Researcher: The target is a Rieske domain-containing protein from Chlorella.

Target sequence: MIAASLRPSPVCAGSRPSRRTSLRVQAVWTGTGVKDFDLGSAGGKKVVEIGGQRILLATANGEVKAVSNKCPHLGLPLVGKTALLQGEVANGCVTCPAHGSKFDLSTGEPVGEWIPKMPSLPFVGKIGDTPKPLPTFEARVGASGEIEVNV

Starting binder: QSSFSIKVEKDDKYDYITVIASEEESKYVAEYLKFVFGIEAEIKFKDKIDGKGRYELKIKNLKELDIEAETLKKILELILKSMEKEERKRQ

Modelled complex:
Amino acid sequence: MIAASLRPSPVCAGSRPSRRTSLRVQAVWTGTGVKDFDLGSAGGKKVVEIGGQRILLATANGEVKAVSNKCPHLGLPLVGKTALLQGEVANGCVTCPAHGSKFDLSTGEPVGEWIPKMPSLPFVGKIGDTPKPLPTFEARVGASGEIEVNV
Amino acid sequence: QSSFSIKVEKDDKYDYITVIASEEESKYVAEYLKFVFGIEAEIKFKDKIDGKGRYELKIKNLKELDIEAETLKKILELILKSMEKEERKRQ
Repeated sequence: MIAASLRPSPVCAGSRPSRRTSLRVQAVWTGTGVKDFDLGSAGGKKVVEIGGQRILLATANGEVKAVSNKCPHLGLPLVGKTALLQGEVANGCVTCPAHGSKFDLSTGEPVGEWIPKMPSLPFVGKIGDTPKPLPTFEARVGASGEIEVNV
Repeated sequence: QSSFSIKVEKDDKYDYITVIASEEESKYVAEYLKFVFGIEAEIKFKDKIDGKGRYELKIKNLKELDIEAETLKKILELILKSMEKEERKRQ
């Protein structure tokens, strides 16, 4: 069935069709190297890297949650390596340490005041003053106690 | 109000950012860095062009903050571009 797309270039067999099939970019369950028990000993939060993404693992309401460690406001880390950039995990939420946006760990939705610590610029106000959700991922505890994330 | 310059530079040990901007822009950047990141950045006079002073800040220790230099550069660019765009509208 050849249609318009001729032969050498396409599609039917040669080149990769770019169909909009989200299932082909399907996430896979990946072990994090972090045990559920050890996450609790680490204060309920830990950052791992999976496929080039930094994922924040956090305990919320007795369950493990996985979210992007990149704040959707301006891309700063939610949990960094220094004491000054440690986002608080509390009450089922994580708070970005840079500008103070808070996100529900189960849904990724921003809660409360958006970017309360972002300084207002002269004449412009706050950069990025439109709330944005934090990407979330499914998490589970495997048979060995290792946390797995579907990225 | 003059155009600014923000460069990411690397010596053997560190990534760092150099900002060259007007006095007002440089003061704002220094205050932003202190408020958000706790960084003390010194503003130094660089030169004068067309009667207007240009000032320099260097931001070091970026690895201590776990922030990629290009990410911080983009944030500072957004800030300074916004400041300059609004000043043109008021003129």

Modeller: All structures and outcomes here are computed predictions, with nothing measured in a lab.

Researcher: The first trial makes two mutations in the binder, L65I and E86K. What happens?

Modeller: The modelled interface is essentially unchanged, so the starting design remains the incumbent, our best so far. In a binder loop, L65 grazes target T82 and L85, and isoleucine does likewise while also brushing L84. On the binder's second helix, position 86 trades target F123 for V124.

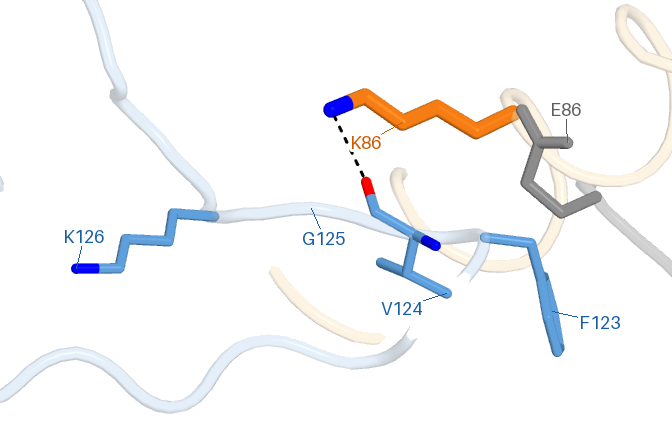
E86K near target F123, V124, G125 and K126, with the old side chain gray, the new one orange and target residues blue. Only one of the repeated predictions is pictured each time, with dashes for its possible hydrogen bonds; some don't hold up in repeat predictions, and the text doesn't count them.

Researcher: What about I20V?

Modeller: Predicted binding holds level, and the incumbent stays. Position 20 lies on the binder's second strand, where neither side chain keeps up any contact with the target.

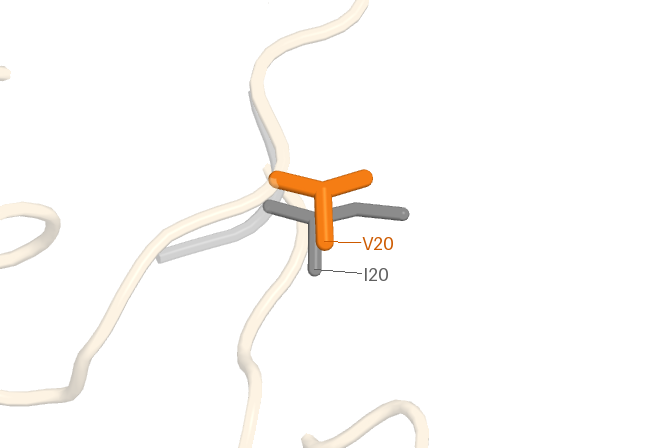
I20V, with no target residue near enough to draw.

Researcher: And T71Q, on the second helix?

Modeller: It ties by the score and isn't kept. Threonine skims target loop residues L74, G75 and L76, while the longer glutamine hydrogen-bonds to the G75 backbone. That bond may simply replace one with water, leaving little net gain.

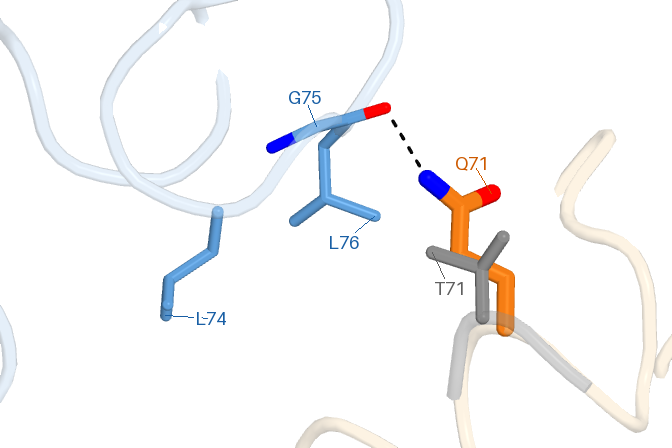
T71Q beside target L74, G75 and L76.

Researcher: What does E86K do alone?

Modeller: It is expected to make little difference, so glutamate stays. Again the contact shifts from target F123 to V124. Both side chains have carbon stems that can lie against hydrophobic residues, which may be why the charge reversal is tolerated.

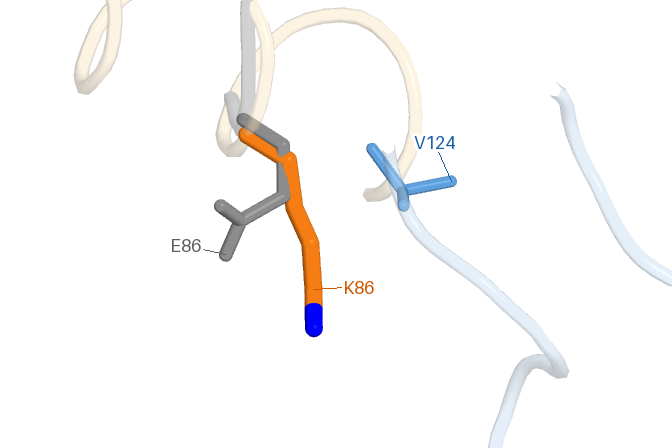
E86K near target V124, with the old binder laid onto the new pose.

Researcher: Next is K63E, in a binder loop.

Modeller: The modelled interface improves, making this the new incumbent. Lysine has no lasting target contact, whereas glutamate just reaches target K81. Putting a negative charge in place of a positive one near that lysine plausibly helps, though no salt bridge appears. Binder F37 also gains contact with target L85.

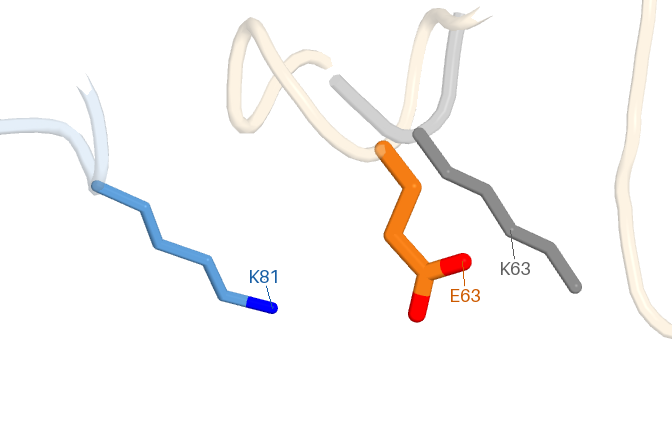
K63E next to target K81.

Researcher: How do I79R and M83L fare together?

Modeller: Predicted binding is much weaker, and both are dropped. In the incumbent's second helix, I79 rests against target L121 and I127, and M83 against L121. The mutant can't be placed reliably, so its contacts are unknown. A charged arginine in that greasy patch is a likely cause, but M83L may contribute.

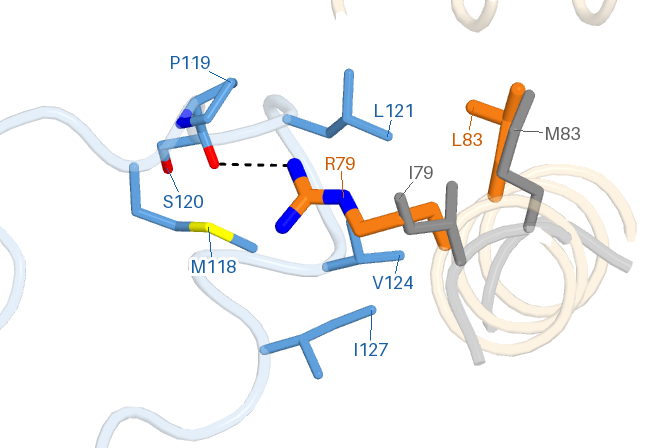
I79R and M83L near target M118, P119, S120, L121, V124 and I127.

Researcher: And V36S with D66A?

Modeller: That pair is inferior by the score and is discarded. V36, on the binder's first helix, sits against target A98, H99 and P119. Binder loop residue D66 forms a salt bridge with target R54 and lies along G80 and K81. The mutant's pose is uncertain, but serine offers less hydrophobic surface and alanine cannot make the bridge, so either could be responsible.

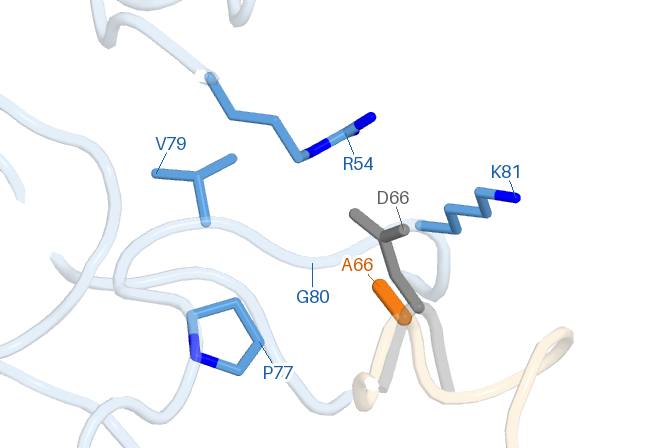
D66A near target R54, P77, V79, G80 and K81.

Researcher: What about Y28H with V36T, both on the first helix?

Modeller: The modelled interaction gets stronger, and both mutations enter the incumbent. Histidine keeps tyrosine's contact with target L121. Threonine holds on to target A98 but gives up valine's contacts with H99 and P119. It has valine's branched shape with a hydroxyl replacing one methyl, which might suit a spot near polar H99. These contacts don't explain the gain, and this trial can't divide the credit.

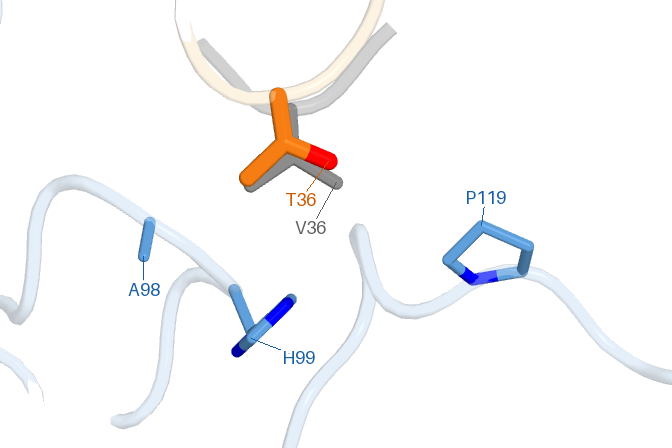
V36T beside target A98, H99 and P119.

Researcher: Now two phenylalanines, L65F and I79F.

Modeller: The modelled interface deteriorates sharply, so neither is kept. Light touches become firmer, with binder F65 against target T82 and F79 against L121, but binder I67 loses target L85. The rigid rings may be too bulky to let the rest settle, though I can't say which matters more.

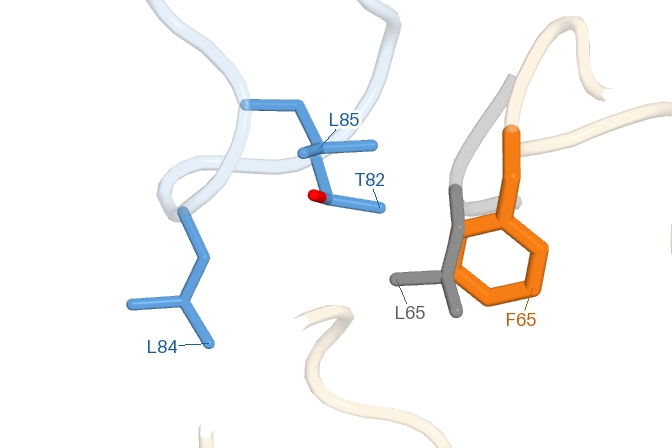
L65F near target T82, L84 and L85.

Researcher: What comes of L65V with I75N?

Modeller: Predicted binding is about the same, and the incumbent stands. Binder V65 meets target L84. On the second helix, I75 contacts target L74 and L76; asparagine gives up L76 but stays against L74 and hydrogen-bonds to its backbone. The hydrogen bond to target H99 passes from binder Y32 to T36, although Y32 still leans on it, and binder I67 loses target L85. The gains and losses may cancel.

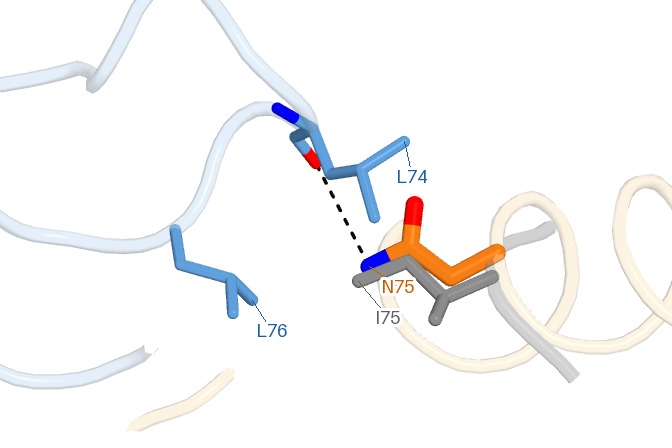
I75N beside target L74 and L76.

Researcher: And E87L, on the second helix?

Modeller: It is expected to hurt, so it is rejected. Neither residue has a steady hold on the target, which leaves the result unexplained by contacts. Perhaps glutamate supports the helix or supplies a useful charge.

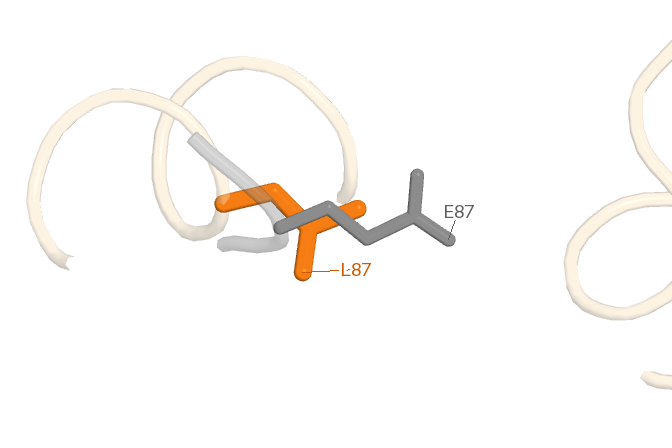
E87L, with no target residue within drawing range.

Researcher: What if T36V restores the original valine?

Modeller: The modelled interaction gets far weaker, and threonine stays. Both residues contact target A98, while binder I67 loses target L85. Since that loss also occurs in the level L65V and I75N trial, it is a poor explanation. This lone mutation does show that threonine matters alongside binder H28, presumably through its hydroxyl.

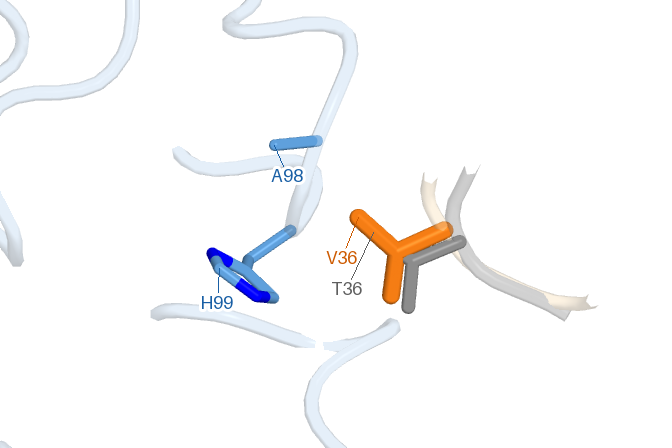
T36V next to target A98 and H99.

Researcher: How about F35L with D66R?

Modeller: By the score it is far inferior, and the incumbent is unchanged. On the first helix, F35 lies against target K117 and P119, and the smaller leucine holds neither. Binder R66 keeps target K81 but loses G80 and the salt bridge to R54, bringing positive charge into an already positive region. Binder E86 also loses target V124. Either mutation could do the damage.

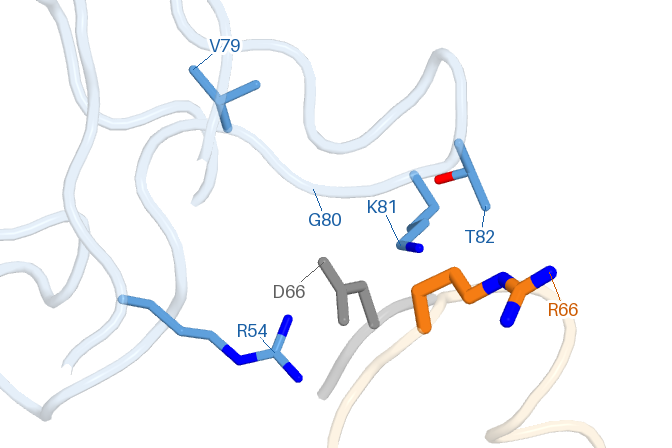
D66R near target R54, V79, G80, K81 and T82.

Researcher: And F37L with E86K?

Modeller: Predicted binding is weaker, so both are left out. On the first helix, L37 keeps phenylalanine's contact with target L76 and adds a backbone hydrogen bond to T82. Binder position 86 moves from target F123 and V124 to P122. Elsewhere, binder L65, I67 and K89 gain target T82, P77 and F123 respectively, while binder Y32, D66 and R90 lose P119, G80 and F123. That suggests a shifted pose. Losing the ring is the likelier cause, as E86K alone is neutral, albeit in the starting design.

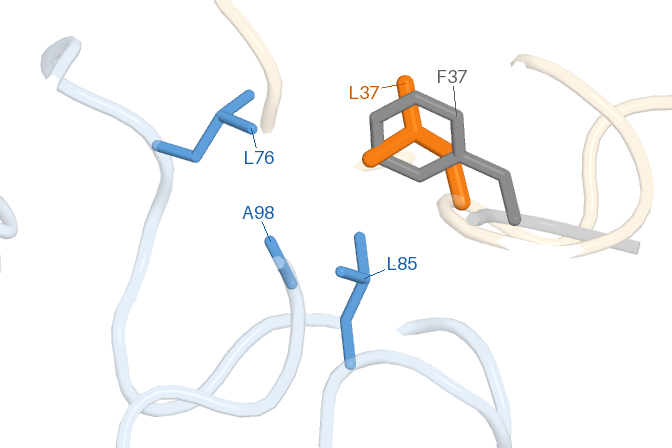
F37L near target L76, L85 and A98.

Researcher: What do K60R and I79M do?

Modeller: The modelled interface improves, and this becomes the incumbent. Binder loop position 60 stays positive and makes no persistent target contact either way. In this background I79 only grazes target L121 and I127, whereas methionine settles against L121. A flexible, uncharged chain may fit there better than branched isoleucine, rigid phenylalanine or charged arginine, though K60R could share the credit.

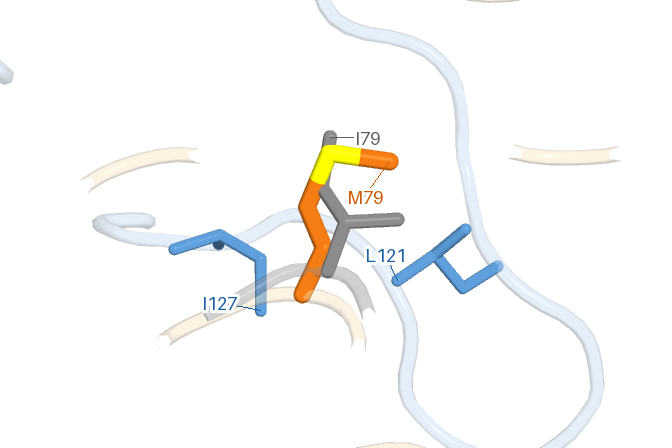
I79M beside target L121 and I127.

Researcher: Which design is best overall?

Modeller: That last incumbent, carrying Y28H, V36T, K60R, K63E and I79M. It is far superior to the start by the score, and its interface is predicted with confidence.

Final binder: QSSFSIKVEKDDKYDYITVIASEEESKHVAEYLKFTFGIEAEIKFKDKIDGKGRYELKIRNLEELDIEAETLKKILELMLKSMEKEERKRQ

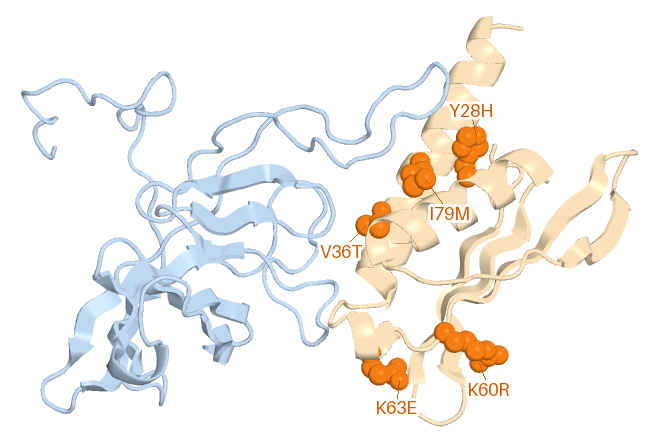
The whole final complex, with the target pale blue, the binder pale orange and side chains that differ from the start as orange spheres.

Researcher: So what does this target want from a binder?

Modeller: The predictions favor mostly hydrophobic cover for its loops, with a few well-placed polar groups. On the binder's first helix, that means threonine rather than valine at 36, against target A98. Aromatics flank it: binder Y32 hydrogen-bonds to target H99 and covers M118 and P119, F35 meets K117, and F37 meets L76 and L85.

In the binder loop, they favor negative charge, with E63 near target K81 and D66 paired with R54, and a modest aliphatic residue at 65. Binder I67 and I75 cover target L76, though asparagine at 75 is tolerated alongside V65. On the second helix, methionines at 79 and 83 suit target L121, while binder L78, S82, E86 and R90 line the patch formed by target F123, V124 and I127.

The predictions argue against leucine at binder position 87. With less certainty, because these mutations come in pairs, they also discourage removing the acid at 66, shrinking the rings at 35 or 37, and placing serine at 36, phenylalanine at 65, or arginine or phenylalanine at 79.